# Side-chain substitutions in an antibody Fv against the BAZ1A bromodomain

## The starting design and how it sits

The starting design is an antibody Fv modelled against a largely helical face of the bromodomain of BAZ1A (UniProt Q9NRL2). All structures and binding outcomes here come from computation, not from measurement.

Target sequence: GGVHELSAFEQLVVELVRHDDSWPFLKLVSKIQVPDYYDIIKKPIALNIIREKVNKCEYKLASEFIDDIELMFSNCFEYNPRNTSEAKAGTRLQAFFHIQAQKL

Starting design: VH: QVQLQESGPGLVKPSQTLSLTCTVSGHSIDYSYTWHWIRQHPGKGLEWIGSIYYSGRTEYNPSLKSLVTISADTSKNQFSLKLSSVTAADTAVYYCARGPHVQDNYYMDVWGQGTTVTVSS VL: DIQMTQSPSSVSASVGDRVTITCKASQSISSHVAWYQQKPGKAPEPLIYSASYLYSGVPSRFSGSGSGTDFTLTISSLQPEDFATYYCQQANSFPLTFGQGTKLEIK

Computed backbone of the complex, before any changes:
Amino acid sequence: GGVHELSAFEQLVVELVRHDDSWPFLKLVSKIQVPDYYDIIKKPIALNIIREKVNKCEYKLASEFIDDIELMFSNCFEYNPRNTSEAKAGTRLQAFFHIQAQKL
Amino acid sequence: QVQLQESGPGLVKPSQTLSLTCTVSGHSIDYSYTWHWIRQHPGKGLEWIGSIYYSGRTEYNPSLKSLVTISADTSKNQFSLKLSSVTAADTAVYYCARGPHVQDNYYMDVWGQGTTVTVSS
Amino acid sequence: DIQMTQSPSSVSASVGDRVTITCKASQSISSHVAWYQQKPGKAPEPLIYSASYLYSGVPSRFSGSGSGTDFTLTISSLQPEDFATYYCQQANSFPLTFGQGTKLEIK
Repeated sequence: GGVHELSAFEQLVVELVRHDDSWPFLKLVSKIQVPDYYDIIKKPIALNIIREKVNKCEYKLASEFIDDIELMFSNCFEYNPRNTSEAKAGTRLQAFFHIQAQKL
Repeated sequence: QVQLQESGPGLVKPSQTLSLTCTVSGHSIDYSYTWHWIRQHPGKGLEWIGSIYYSGRTEYNPSLKSLVTISADTSKNQFSLKLSSVTAADTAVYYCARGPHVQDNYYMDVWGQGTTVTVSS
Repeated sequence: DIQMTQSPSSVSASVGDRVTITCKASQSISSHVAWYQQKPGKAPEPLIYSASYLYSGVPSRFSGSGSGTDFTLTISSLQPEDFATYYCQQANSFPLTFGQGTKLEIK
């Protein structure tokens, strides 16, 4: 990643955060509120963590950034049944992400 | 860059089990992606065989479901196809592929180069 | 099972021509269509996902459209390297299925 790639990652994360369907993904799921989540999801991740990794220049390749975003959606689909508000939000936000990722 | 490479015997006798392995490089097999096997019969189109998720969940083409097993070995970054009781009809080029883990739109973004399998006495 | 019917089976065209390939699904699949290009002796390569979105590195002369059951792939100005077979894929539900292919020959 050059400077343009890092700027593109930041811009994409900002667009994801601003999207109406970002609400399940902004921060890690609370273990107190959802006690079994971490028994099921072994690689938790959220937009705030991804944004911090972008700020710290931790992504060396666009594929690494894409993989973390896809992991975030995959966790949502693994934990949440298909008909839940969380899974539906995930499906819509992921579709938006796939459009935006064309710019990478 | 992510690369997928098929390996296995090119010649298999009828009634035997066809066994292929896809080795993934440049990316780990993880929750982020779904992993597929597809074949292409001589001079014909593409046929999806099945898919495997990181969780171990599989989806198989109903036309093959009792004969096919797909498995993954994440420690070797490989996933595999076994097709039992093969006949000449199973002669094809076999491809592995991946796509994003999705709920409703199962497209494939990376393909292996393919390996030819001939089923012949 | 969702059947994907491509037409034409083959097309012969000149460099610079506009070429359109169609794919019809046996039931509604929303925009869940992918298109692949396969050159002789090579694996399929992704061109388009979600009916209309190009993969990175795919030339802008390729475009896709459609929703529901009727989908098109268009090459706006055919180039010599576009000689290949093209496949649509319904991505909506298992079992995943492909069209039978369209062979594009350059005059």

Residues are numbered sequentially along each chain, not by an antibody scheme, and binder residues are labelled heavy or light.

In CDR-H1, heavy His27 and Tyr33 hydrogen-bond to target Asp67, while heavy Tyr31 and Ser32 lie along the same helix near target Leu71. CDR-H3 spans target Ser74, Phe77, Arg82, Gln94 and His98. Light Tyr49, Tyr53 and Leu54 cover the adjoining patch of target His98, Ile99 and Gln102. This design is the initial reference, and each variant is built on and compared with the reference current at that point.

## CDR-H3 near target Phe77, Gln94 and His98

Heavy Val102→Tyr is predicted to be strongly deleterious. The valine only grazes target Phe77, Gln94 and His98, and with tyrosine the Fv has no reliably modelled position. Light contact need not mean spare room, and the aromatic ring may be too bulky here.

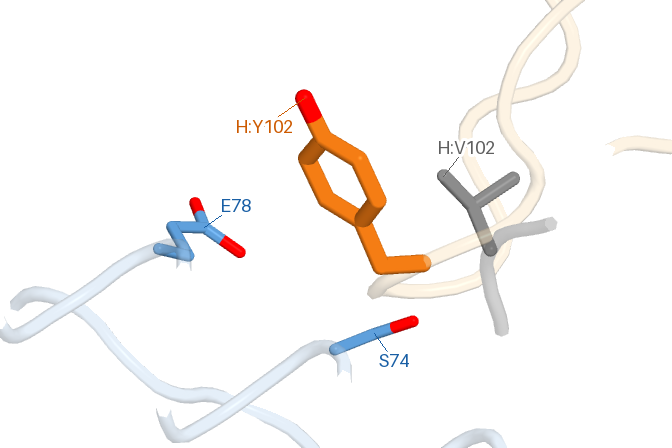
Heavy Val102→Tyr near target Ser74 and Glu78, with the old binder overlaid on the new pose, the old side chain gray, the new one orange and target residues blue. The close-ups each come from a single predicted structure, whose polar contacts are dashed; some don't hold up in repeat predictions, and the text doesn't count them.

Heavy Val102→Gln is also predicted to be strongly deleterious. Valine's glancing contacts give way to an uncertain placement of the whole binder. Glutamine offers hydrogen bonds, but its longer, more flexible side chain may be a poor replacement for a compact, branched one.

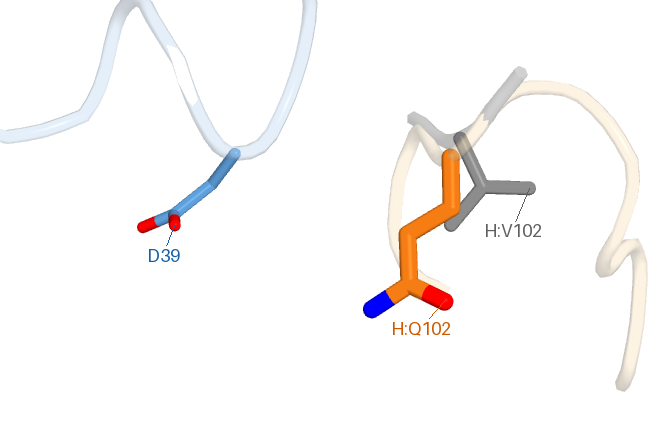
Heavy Val102→Gln with target Asp39, the old binder superimposed on the new pose.

For heavy Val102→Ser, the predicted effect is deleterious, though less severe. Again the complex is too uncertain to assign new contacts. Excess bulk cannot explain this result, which suggests that valine's branched shape matters, perhaps by restraining the loop or filling a small space.

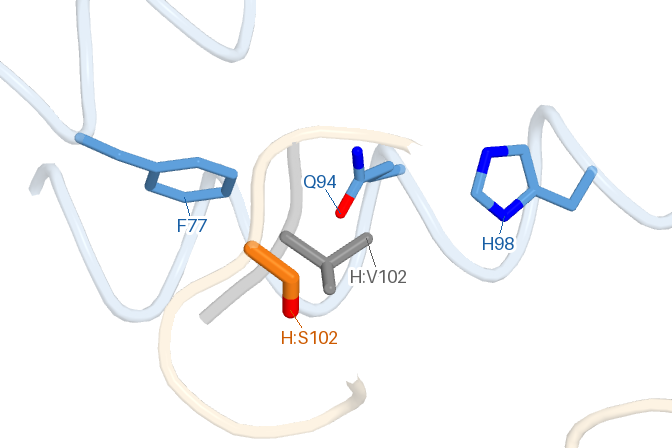
Heavy Val102→Ser beside target Phe77, Gln94 and His98.

Heavy Val102→Thr is predicted to be strongly beneficial and becomes the reference. Where valine merely brushes the surface, threonine forms a hydrogen bond with target Gln94. Elsewhere, heavy Ser55 gains one with target Glu78. Threonine has nearly valine's shape, with a hydroxyl in place of one methyl group. The likely advantage is the combination: serine has the hydroxyl without the branch, valine the branch without the hydroxyl, and glutamine and tyrosine carry their polar groups farther out.

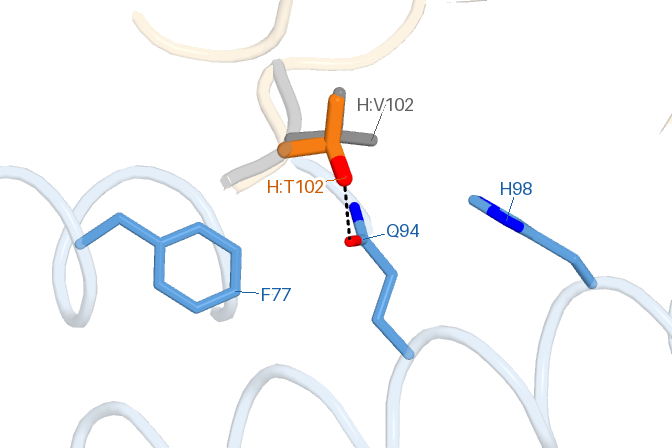
Heavy Val102→Thr beside target Phe77, Gln94 and His98.

## CDR-H1 along target Asp67 and Leu71

The heavy His27→Ser variant is predicted to be strongly deleterious. Histidine both rests against target Asp67 and hydrogen-bonds to it, whereas serine yields no dependable binding geometry. Although serine can donate a hydrogen bond, it is probably too short to reach this carboxylate or replace the ring's packing.

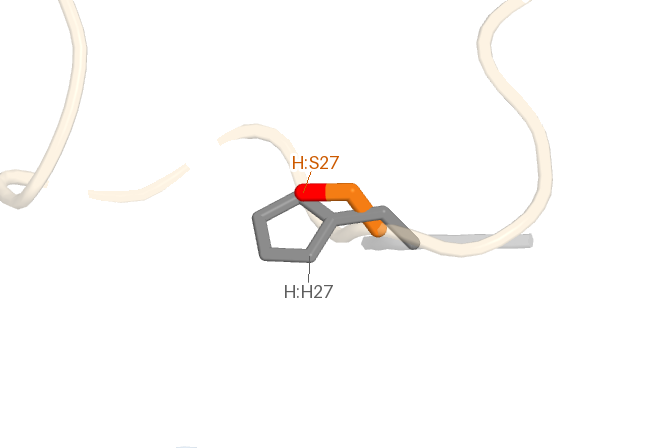
Heavy His27→Ser, with the old binder overlaid on the new pose and no target residue near enough to draw.

A strongly deleterious effect is predicted for heavy Tyr31→Gln. In the reference, the tyrosine lies against target Lys42, Lys43 and Leu71, and its backbone hydrogen-bonds to target Ser74. The glutamine variant cannot be placed with confidence. A flat ring suits leucine and the hydrocarbon stems of lysines, and glutamine presumably offers too little of that surface.

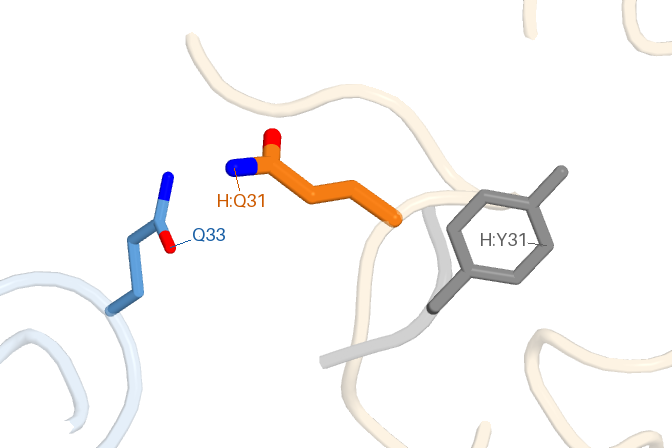
Heavy Tyr31→Gln with target Gln33, the old binder superimposed on the new pose.

Heavy Tyr31→Trp is likewise predicted to be strongly deleterious. No trustworthy arrangement replaces tyrosine's packing against the target lysines and Leu71. Aromatic character alone therefore seems insufficient: the larger indole may not fit, or the tyrosine hydroxyl may matter. Heavy Tyr31 stays.

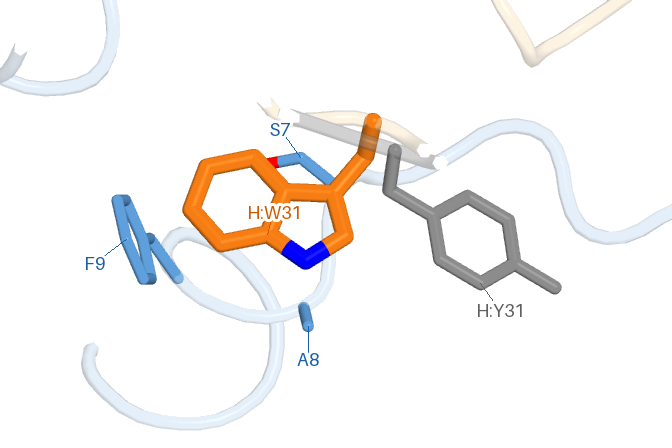
Heavy Tyr31→Trp with target Ser7, Ala8 and Phe9, the old binder overlaid on the new pose.

## CDR-L2 over target Ile99 and Gln102

Light Tyr53→His is predicted to be strongly deleterious. Tyrosine covers target Ile99 and Gln102, while histidine leaves the binding mode unresolved. Its smaller, more polar ring is plausibly a poorer partner for the hydrophobic isoleucine.

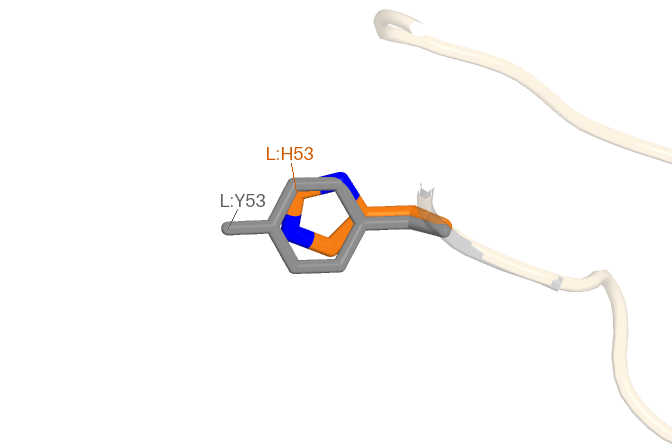
Light Tyr53→His, with the old binder superimposed on the new pose and no target residue within drawing range.

## CDR-H3 near target Ser74 and Glu78

Heavy His101→Tyr is predicted to be strongly beneficial, and it joins heavy Thr102 in the reference. Histidine sits against target Ser74 and Phe77 and hydrogen-bonds to that serine. Tyrosine gives up this bond but keeps the packing, along with the backbone hydrogen bond to target Gln94. It also reaches target Glu78, lying against it and hydrogen-bonding to both its side chain and its backbone.

The longer side chain appears well suited to spanning a nonpolar patch and delivering a hydroxyl to the acid beyond. Neighbouring changes may contribute too: heavy Tyr31 gains a hydrogen bond to target Asp68, and heavy Tyr54 now contacts target Ser74 and bonds to its backbone.

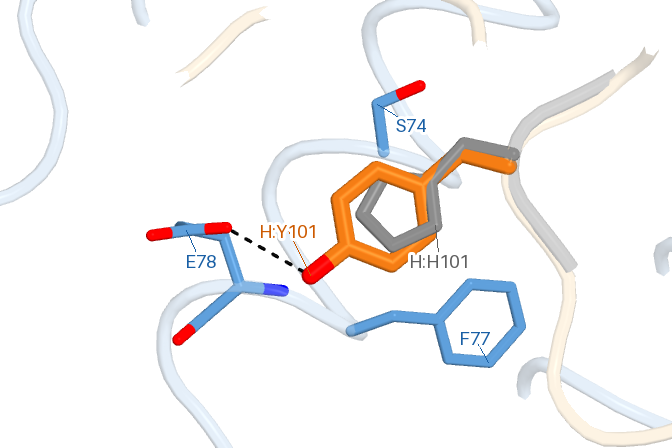
Heavy His101→Tyr beside target Ser74, Phe77 and Glu78.

## CDR-H1 and CDR-H2 along target Leu71 to Glu78

For heavy Ser32→Arg, the prediction is strongly deleterious. In the current reference the serine sits against target Leu71, and with arginine no well-defined complex emerges. Nearby target Asp67 and Glu70 might seem to invite a positive charge, but there is probably too little room for so long a side chain.

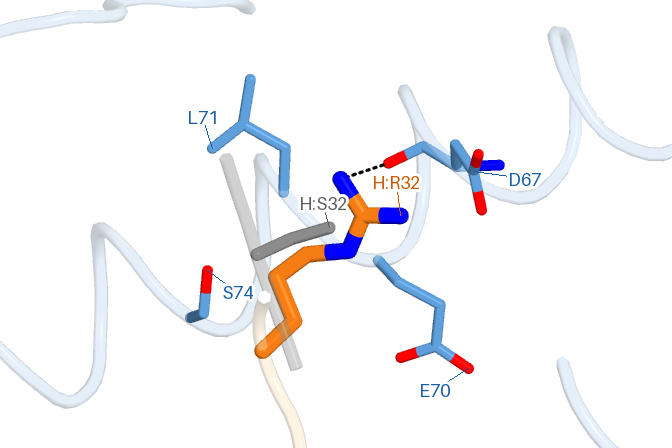
Heavy Ser32→Arg with target Asp67, Glu70, Leu71 and Ser74.

Heavy Tyr54→Ile is predicted to be strongly deleterious. Tyrosine contacts target Ser74 and Glu78, and hydrogen-bonds to the backbone of target Ser74 and Asn75 and to the Asn75 side chain. Isoleucine keeps only the packing against target Glu78, as might be expected of a shorter side chain with no polar group.

The surrounding interface also shifts. Heavy Tyr31 trades packing against target Lys43 for Asp68, heavy Tyr33 loses its packing against target Asp67, and heavy Ser55 loses its bond to target Glu78. A new hydrogen bond from heavy Ser32 to target Ser74 and added packing of heavy Thr102 against target Gln94 apparently do not compensate.

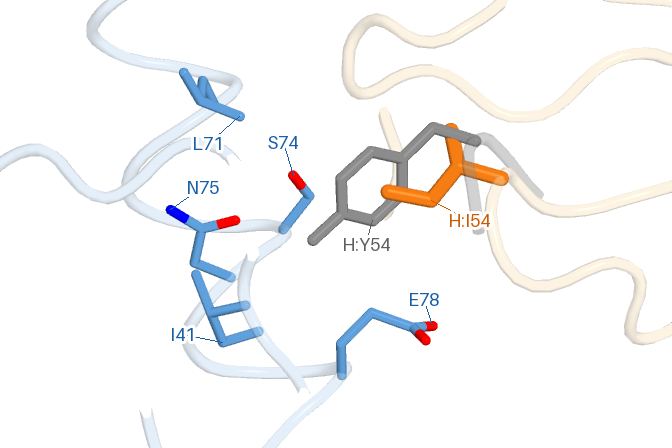
Heavy Tyr54→Ile with target Ile41, Leu71, Ser74, Asn75 and Glu78.

The heavy Ser32→Gly substitution is predicted to be beneficial and is carried forward in the reference. Serine's packing against target Leu71 gives way to only faint contact between glycine and target Leu71 and Ser74, while heavy Tyr54 gains contact with that leucine. Removing the side chain may let the neighbouring loop settle closer, or allow a more comfortable backbone conformation. Either reading fits the arginine result.

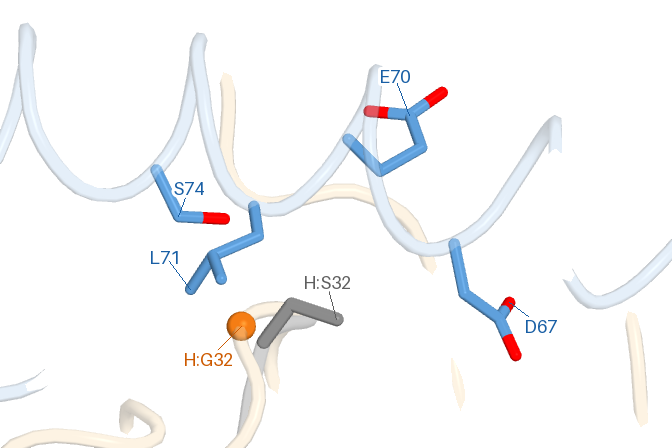
Heavy Ser32→Gly with target Asp67, Glu70, Leu71 and Ser74.

Heavy Gly32→Glu is predicted to be strongly deleterious. Glycine just skims target Leu71 and Ser74, whereas glutamate leaves the Fv without a convincing placement. Repulsion from target Asp67 and Glu70 may contribute, but since long side chains of both charges fare badly, crowding is the simpler inference.

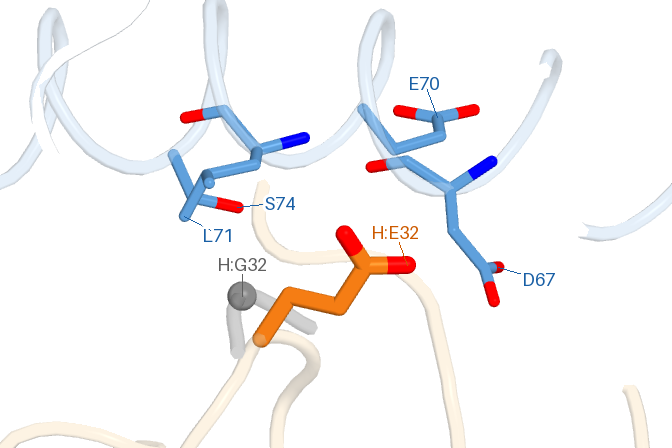
Heavy Gly32→Glu with target Asp67, Glu70, Leu71 and Ser74.

## CDR-H3 at target His98

Heavy Tyr107→Asp is predicted to be about neutral, and the reference keeps its tyrosine. That residue leans on target His98 and hydrogen-bonds to it, while aspartate makes no persistent target contact. Heavy Tyr101 also loses its bond to the backbone of target Glu78, and light Tyr49 gains one to target Gln102. The contacts do not fully explain why the losses cost so little, though other binder residues also cover target His98.

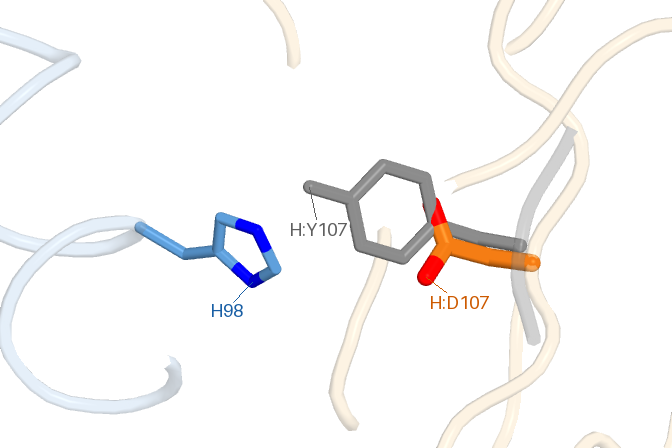
Heavy Tyr107→Asp beside target His98.

## The whole interface

The best design of the series carries heavy Ser32→Gly, His101→Tyr and Val102→Thr, with the light chain unchanged. Together these substitutions are predicted to be strongly beneficial relative to the start, and the interface is modelled with confidence.

Final design: VH: QVQLQESGPGLVKPSQTLSLTCTVSGHSIDYGYTWHWIRQHPGKGLEWIGSIYYSGRTEYNPSLKSLVTISADTSKNQFSLKLSSVTAADTAVYYCARGPYTQDNYYMDVWGQGTTVTVSS VL: DIQMTQSPSSVSASVGDRVTITCKASQSISSHVAWYQQKPGKAPEPLIYSASYLYSGVPSRFSGSGSGTDFTLTISSLQPEDFATYYCQQANSFPLTFGQGTKLEIK

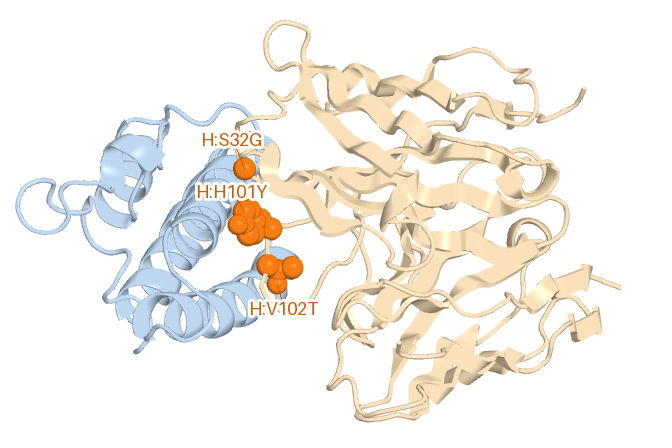
The whole final complex, with the target pale blue, the binder pale orange and the side chains that differ from the start as orange spheres.

## What this target wants from a binder

The predictions favor side chains that combine close packing with hydrogen bonding along the target surface from Asp67 to Glu78. Heavy His27 serves target Asp67, heavy Tyr31 covers target Lys43, Asp68 and Leu71, and heavy Tyr54 and Tyr101 converge on target Ser74 and Glu78. Modelled salt bridges link heavy Asp30, Arg57 and Arg98 to target Lys43, Glu78 and Asp67, respectively, although no variant tests them.

Between the rings, small residues are favored: glycine at heavy 32, and a compact, branched, hydroxyl-bearing threonine at heavy 102, facing target Gln94. Tyrosine is preferred to histidine at light 53, over target Ile99 and Gln102, while heavy 107 appears more forgiving.

The predictions argue against long, charged side chains at heavy 32, larger residues or serine at heavy 102, and shortening heavy His27 to serine. They also disfavor replacing the tyrosines at heavy 31, heavy 54 and light 53 with residues that reproduce only part of tyrosine's shape and chemistry.